# Tuning a nanobody against a virion structural protein

The target is a virion structural protein, or possibly one domain of it. Its binding site consists mostly of strands, with a hydrophobic patch flanked by charged and polar side chains.

Target sequence: MTFSVSKYKEKAPQIEAVEFRDMADAGLLANFAKAESFNAHVPNGELTLFLTASRFITLSVSDVLIKNGEEVSVMKGEDFYKQYEPA

Starting nanobody (VHH) binder: QLQLVESGGGLVQAGGSLRLSCTASGSTWAMGWFRQGPGKEREFVASIIIKYGYIYYVDSVKGRFTISRDNAKNTLYLQMNSLKSEDTAVYYCAAKEDKYGIGFLHWGKGTRVTVSS

Predicted structure:
């Protein structure tokens, strides 16, 4: 009977993500996040997505919208691409 | 830590008015009011996104409540007019520190509003 010790690593979680590149994509970003509504702040290049009246998040152009299961979040693009790679 | 201090609650007769105040100890991206009535869950009332001045209300208070802000004092106000018994609740001030937060994470201790008939 052979006893052995093996090394394992934890599986990396997978997420879905989309970069905010163009205000024209506001509706698509809202659908991706399953937002009830959105407000576009065109002069500032910012988009607020309302998941509910009290749960909302704002993105600037070049930010990345992240969906991990049901959880929605945002990162600056430069930080996102340092931490994540295509699957 | 960002701190929020409410004031202005009290007892008022139906049809009356009250103004609530909330002072923040630092800068905020958004501020809002929530309330919790007897036997109910906490519910959203109104909010403002500070940078843009965009204001949102729950339908049941539209036309009766007005949110406003004194930027110099870091103070949010809720003017409550035409008060009804169903407006009886503890009112909580809440804040988001930055635009990336999904929910309100900073809360005051609350101020009680009682509307009598």
């Amino acid at each position: 009977m052979t006893f052995s010790v093996s090394k394992y690593k934890e599986k990396a979680p997978q997420i879905e993500a989309v970069e905010f590149r163009d205000m024209a994509d506001a509706g698509l970003l809202a659908n991706f996040a399953k937002a009830e509504s959105f407000n576009a702040h065109v002069p500032n290049g910012e988009l607020t997505l309302f998941l509910t009246a009290s749960r909302f998040i704002t993105l600037s152009v070049s930010d990345v919208l992240i969906k991990n299961g049901e959880e929605v979040s945002v990162m600056k693009g430069e930080d996102f691409y340092k931490q994540y790679e295509p699957a | 830590q960002l701190q929020l201090v409410e004031s202005g609650g009290g007892l008022v007769q139906a049809g009356g008015s009250l103004r609530l105040s909330c002072t923040a100890s630092g800068s905020t991206w958004a501020m809002g009011w929530f309330r919790q009535g007897p036997g109910k869950e906490r519910e959203f009332v109104a909010s403002i996104i500070i940078k843009y001045g965009y204001i949102y209300y729950v339908d049941s208070v539209k036309g009766r409540f007005t949110i406003s802000r004194d930027n110099a004092k870091n103070t949010l106000y809720l003017q409550m007019n035409s008060l009804k018994s169903e407006d009886t609740a503890v009112y909580y001030c809440a804040a988001k520190e930055d635009k990336y937060g999904i929910g309100f994470l900073h809360w005051g201790k609350g101020t009680r509003v009682t509307v009598s008939s």

All structures are computed, and whether a mutation strengthens, weakens or maintains binding is likewise calculated, not measured. Numbering is sequential along each chain and follows no antibody scheme. Each trial mutates the reference, meaning the best binder so far, and is compared with it.

## Trial 1: glycine 103 to aspartate

Q: Binder Gly103 only grazes target Ser54. What does aspartate do here?

A: It is expected to help greatly and joins the reference. Asp103 forms a salt bridge with target Arg55, a charge pairing that glycine cannot offer and that probably explains the gain.

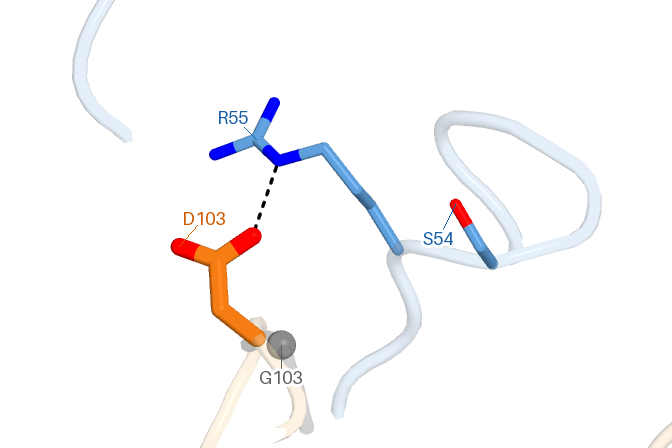
Glycine 103 to aspartate, with the old residue gray, the new one orange, and target Ser54 and Arg55 blue. Here and below, any dashes link polar atoms that lie close in one sampled model; only those that persist from model to model count as bonds in the text.

## Trial 2: serine 47 to threonine

Q: Binder Ser47 brushes target Ala53 and Phe56. Does threonine's extra methyl group matter?

A: Little change is expected, so Ser47 stays. Thr47 rests against target Phe56, but that contact seems to add little.

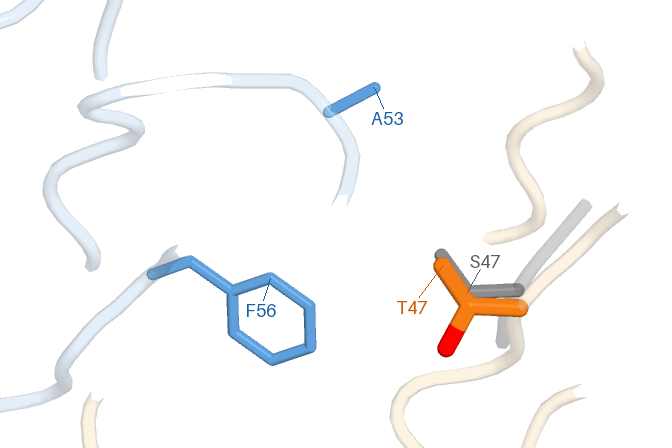
Serine 47 to threonine, beside target Ala53 and Phe56.

## Trial 3: isoleucine 49 to phenylalanine, phenylalanine 104 to tryptophan

Q: Binder Ile49 and Phe104 both lie against target Phe56, and Phe104 also meets target Ser54. What if both grow?

A: The pair is expected to hurt badly and is dropped. Phe49 touches target Thr48, Phe50 and Phe56, while Trp104 contacts Phe56 and hydrogen-bonds to the Ser54 backbone. However, binder Ile102 loses its backbone hydrogen bond with target Phe56, suggesting that the added bulk displaces the binder's loop.

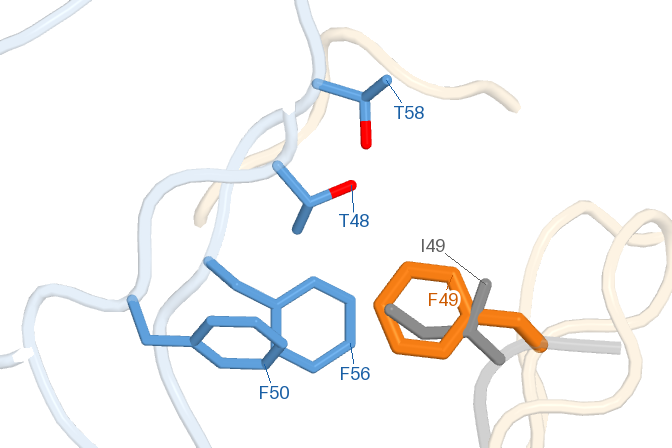
Isoleucine 49 to phenylalanine, among target Thr48, Phe50, Phe56 and Thr58.

## Trial 4: isoleucine 49 to leucine, phenylalanine 104 to proline

Q: How do leucine and proline fare in place of the same two neighbors of target Phe56?

A: They are expected to hurt severely, and the reference stands. No reliable bound structure emerges, so contacts cannot explain the result. Proline removes an aromatic ring and constrains the backbone, but leucine's different branching could also contribute.

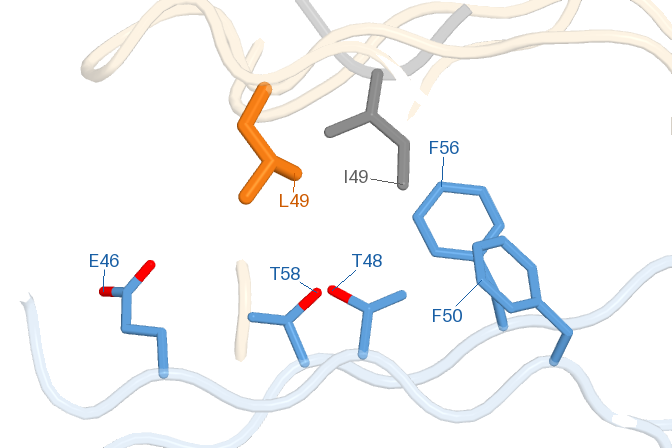
Isoleucine 49 to leucine, near target Thr48, Phe50 and Phe56.

## Trial 5: isoleucine 102 to serine

Q: Binder Ile102 nestles among target Leu51, Arg55, Ile57 and Val72, and its backbone hydrogen-bonds to that of Phe56. What happens with a small polar residue?

A: Serine is expected to hurt greatly, so Ile102 stays. Ser102 keeps the backbone bond and hydrogen-bonds to target Arg55, but the hydrophobic contacts vanish, and binder Phe104 leaves target Ser54. The polar bond apparently cannot replace buried nonpolar surface.

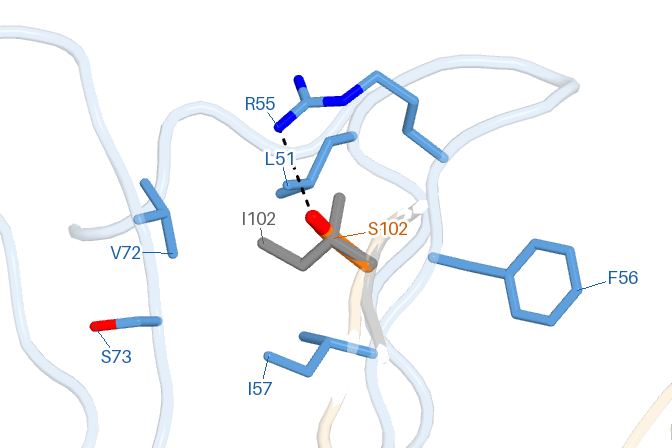
Isoleucine 102 to serine, facing target Leu51, Arg55, Phe56, Ile57 and Val72.

## Trial 6: lysine 99 to tyrosine

Q: Binder Lys99 forms a salt bridge with target Glu46, hydrogen-bonds to Ser60, and lies along Thr58, bonding backbone to backbone. What does tyrosine do?

A: It is expected to hurt badly and is discarded. The modelled complex is too uncertain to interpret, though a neutral ring could not preserve the salt bridge, which may be the reason.

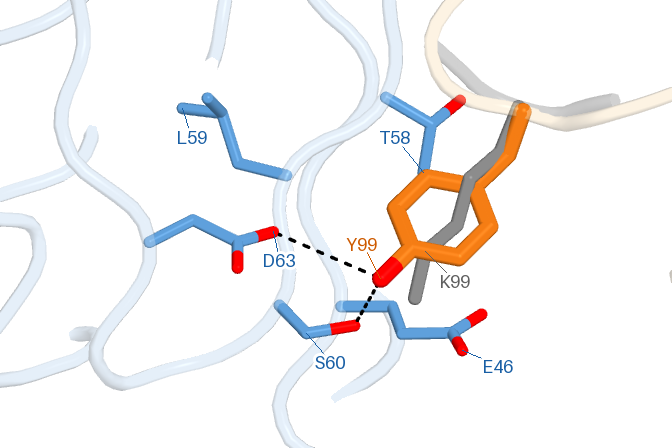
Lysine 99 to tyrosine, with target Glu46, Thr58 and Ser60.

## Trial 7: lysine 96 to tyrosine

Q: Binder Lys96 leans on target Phe56 and hydrogen-bonds to its backbone. How does an aromatic replacement fare?

A: Tyrosine is expected to hurt severely, so Lys96 remains. The variant cannot be placed reliably on the target. Perhaps a rigid ring does not fit where flexible lysine reaches the backbone.

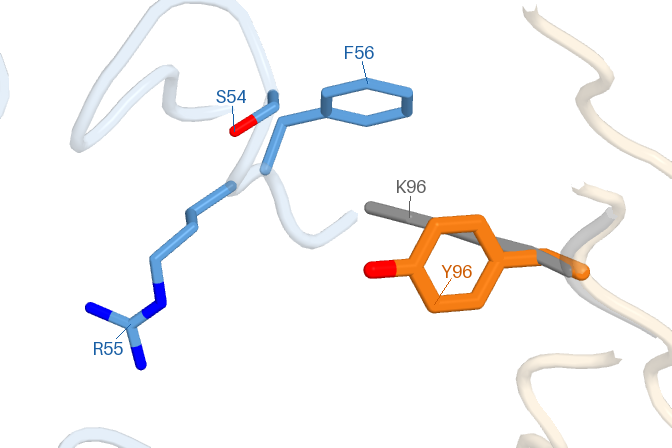
Lysine 96 to tyrosine, overlaid on the reference's pose, with target Ser54, Arg55 and Phe56.

## Trial 8: lysine 96 to isoleucine, tyrosine 100 to arginine

Q: Binder Lys96 engages target Phe56, while binder Tyr100 touches target Asp63, Val74 and Lys76 and hydrogen-bonds to Asp63. What follows when both change?

A: Together they are expected to hurt greatly, leaving the reference unchanged. Arg100 keeps tyrosine's neighbors and forms a salt bridge with target Asp63, though close to positive Lys76. Ile96 still touches target Phe56, but neither it nor binder Ile102 bonds to that backbone, a plausible cause of the decline.

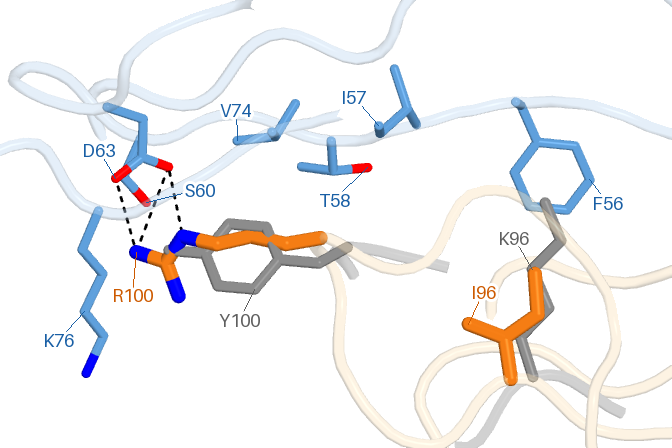
Lysine 96 to isoleucine and tyrosine 100 to arginine, with target Phe56, Asp63, Val74 and Lys76.

## Trial 9: tyrosine 100 to arginine

Q: What if only binder Tyr100, beside target Asp63, Val74 and Lys76, is replaced?

A: Alone, arginine is expected to help, and it enters the reference. Arg100 keeps those contacts, and its salt bridge with target Asp63 seems to outweigh repulsion from Lys76. Binder Tyr52 also gains a hydrogen bond to target Asn44, while binder Phe104 leaves target Ser54. The comparison points to Ile96 as the liability in trial 8.

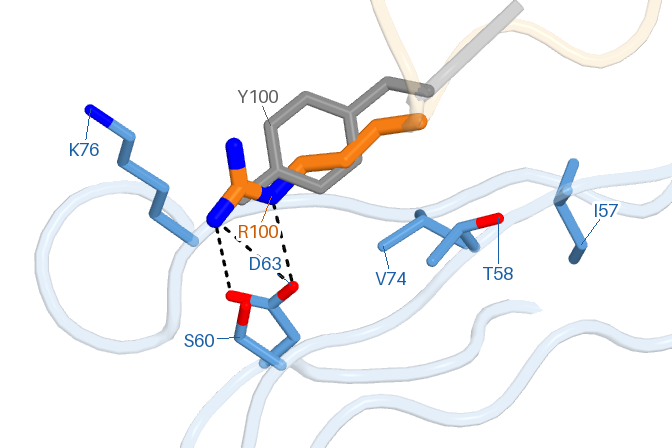
Tyrosine 100 to arginine, beside target Asp63, Val74 and Lys76.

## Trial 10: lysine 99 to asparagine, isoleucine 102 to valine

Q: Binder Lys99 reaches target Glu46, Thr58 and Ser60, and binder Ile102 sits against target Leu51, Arg55 and Ile57. What does shortening both do?

A: This is expected to hurt badly, and neither mutation is kept. Val102 retains its neighbors and adds target Phe56 and Val72. Asn99 hydrogen-bonds to the target's Thr58 backbone but loses Glu46 and Ser60. That loss is the likelier cause, although neither mutation is tested alone.

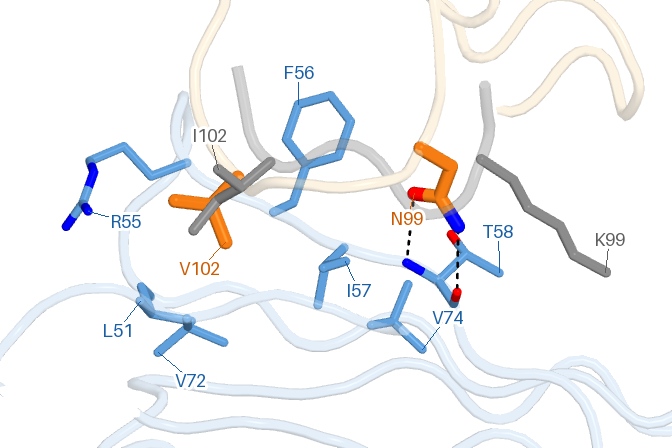
Lysine 99 to asparagine and isoleucine 102 to valine, with target Leu51, Arg55, Ile57 and Thr58.

## Trial 11: serine 47 to glutamate, tyrosine 56 to asparagine

Q: Binder Ser47 skims target Ala53 and Phe56, while binder Tyr56 touches target Phe50 and hydrogen-bonds to Asn39. How does replacing both turn out?

A: Binding is expected to stay about the same, and the reference holds. Glu47 lies against target Phe56, and Asn56 makes no lasting contact. Either the tyrosine contributes little or the glutamate offsets its loss.

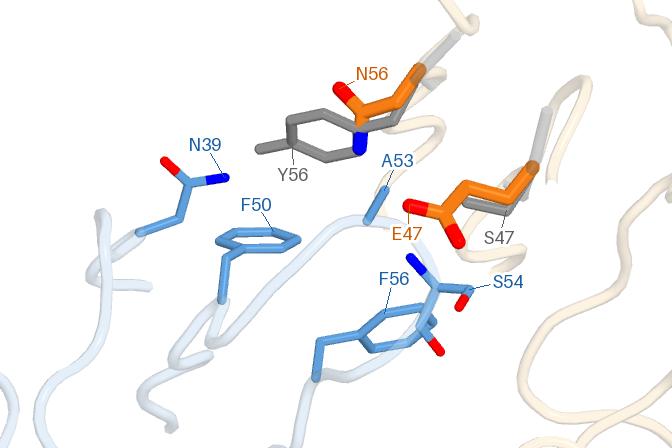
Serine 47 to glutamate and tyrosine 56 to asparagine, with target Asn39, Phe50, Ala53 and Phe56.

## Trial 12: tyrosine 54 to isoleucine, glutamate 97 to threonine

Q: Binder Tyr54 rests on target Asn39, and binder Glu97 has no consistent target partner. What do these two mutations do?

A: The pair is expected to help, and both are carried forward. Ile54 still meets target Asn39, Thr97 finds no partner, and binder Tyr56 loses its hydrogen bond to Asn39. The contacts do not explain the gain, and neither mutation can be credited alone.

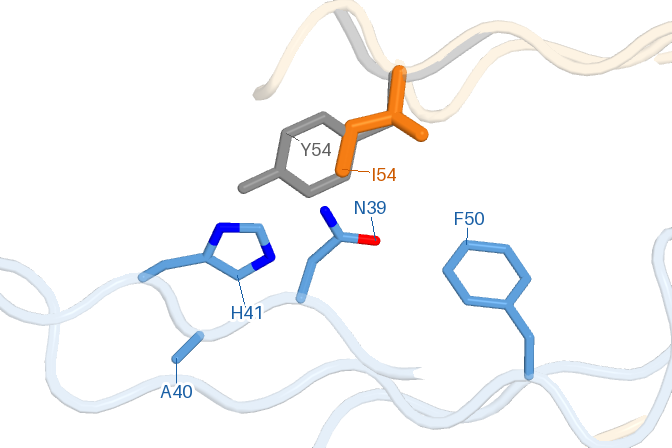
Tyrosine 54 to isoleucine, near target Asn39, His41 and Phe50.

## Trial 13: tyrosine 56 to phenylalanine, lysine 99 to aspartate

Q: Binder Tyr56 touches target Phe50, and binder Lys99 engages target Glu46, Thr58 and Ser60. What comes of removing the hydroxyl and reversing the charge?

A: The combination is expected to hurt severely and is set aside. The binder's new phenylalanine still meets target Phe50. Asp99 keeps the backbone bond with target Thr58 but loses Ser60 and puts negative charge beside Glu46. Trading attraction for repulsion probably does most of the damage.

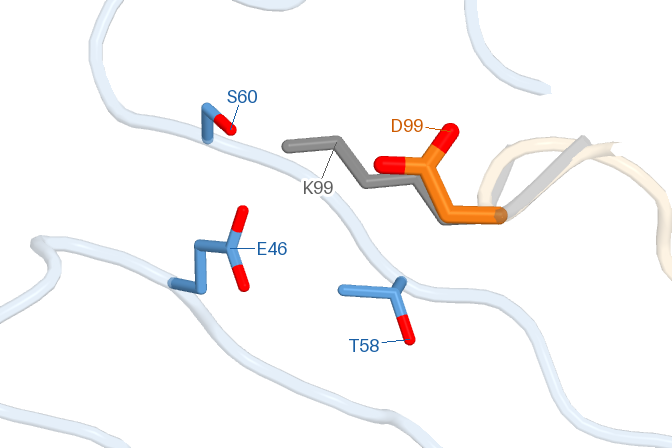
Lysine 99 to aspartate, with target Glu46, Thr58 and Ser60.

## Trial 14: tyrosine 56 to tryptophan

Q: Binder Tyr56 lies against target Phe50. Does a larger ring change anything?

A: No appreciable difference is expected, so Tyr56 stays. Trp56 reaches target Ala53 as well as Phe50. As in trial 11, the position appears tolerant.

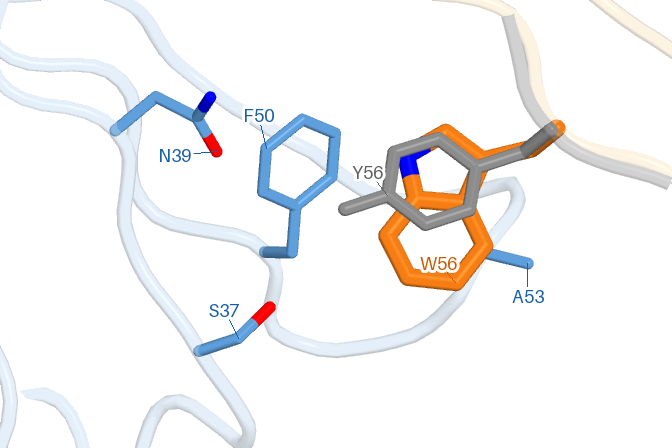
Tyrosine 56 to tryptophan, beside target Asn39, Phe50 and Ala53.

## Trial 15: tyrosine 52 to glycine, tyrosine 56 to alanine

Q: Binder Tyr52 leans on target His41 and hydrogen-bonds to Asn44 and Glu46, while binder Tyr56 contacts target Phe50. What if both rings go?

A: Removing them is expected to hurt greatly, so both tyrosines remain. Gly52 has no stable contact and Ala56 only grazes target Ala53, although binder Ile54 now reaches target Phe50. Given the tolerance at binder position 56, losing Tyr52 is the more probable cause.

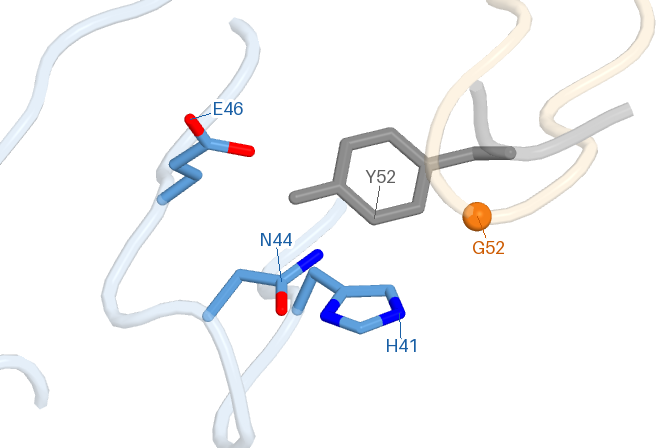
Tyrosine 52 to glycine, with target His41, Asn44 and Glu46.

## Trial 16: arginine 100 to serine

Q: Binder Arg100 pairs with target Asp63 and touches Val74 and the like-charged Lys76. How does a small neutral residue compare?

A: Serine is expected to hurt badly, and Arg100 stays. Ser100 merely brushes target Ile57, Thr58 and Val74. It seems too short to reach Asp63 or cover the surface that both tyrosine and arginine occupy.

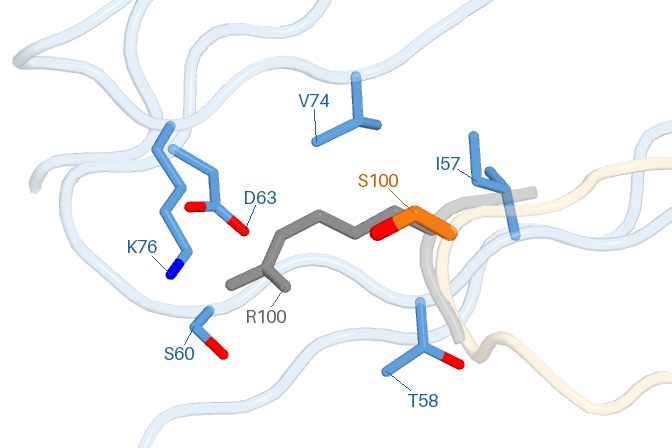
Arginine 100 to serine, among target Ile57, Thr58, Asp63, Val74 and Lys76.

## The best design

The best design combines glycine 103 to aspartate, tyrosine 100 to arginine, tyrosine 54 to isoleucine and glutamate 97 to threonine. It is predicted to bind far better than the start, with a confidently modelled interface.

Final sequence: QLQLVESGGGLVQAGGSLRLSCTASGSTWAMGWFRQGPGKEREFVASIIIKYGIIYYVDSVKGRFTISRDNAKNTLYLQMNSLKSEDTAVYYCAAKTDKRGIDFLHWGKGTRVTVSS

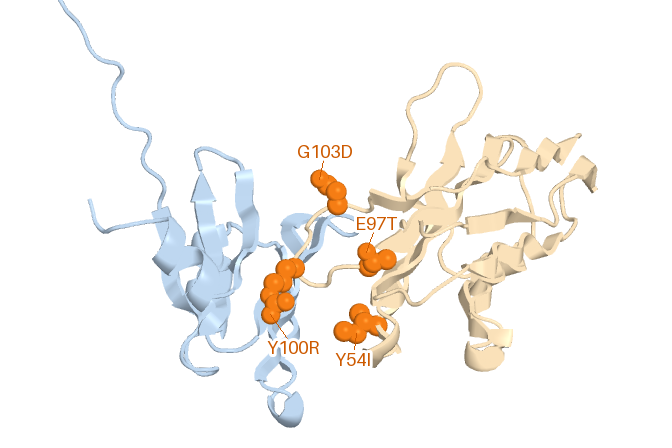
The whole final complex, with the target pale blue, the binder pale orange and the mutated side chains as orange spheres.

## What this target wants

The predictions favor complementary charges: aspartate at binder position 103 for target Arg55, arginine at 100 for target Asp63, and lysine at 99 for target Glu46. They also favor a branched hydrophobic side chain at binder position 102, against target Leu51 and Ile57, and hydrogen bonds from binder Lys96 and Ile102 to the target's Phe56 backbone. Paired mutations suggest keeping binder Tyr52 for its ring and hydroxyl, and Ile49 and Phe104 for their fit around target Phe56. Binder positions 47 and 56 look more permissive.

The predictions argue against negative charge beside target Glu46, small polar residues at binder positions 100 and 102, and replacing binder Lys96 or Lys99. Extra bulk at binder positions 49 and 104 together is also disfavored, since added side-chain contacts may cost a backbone hydrogen bond.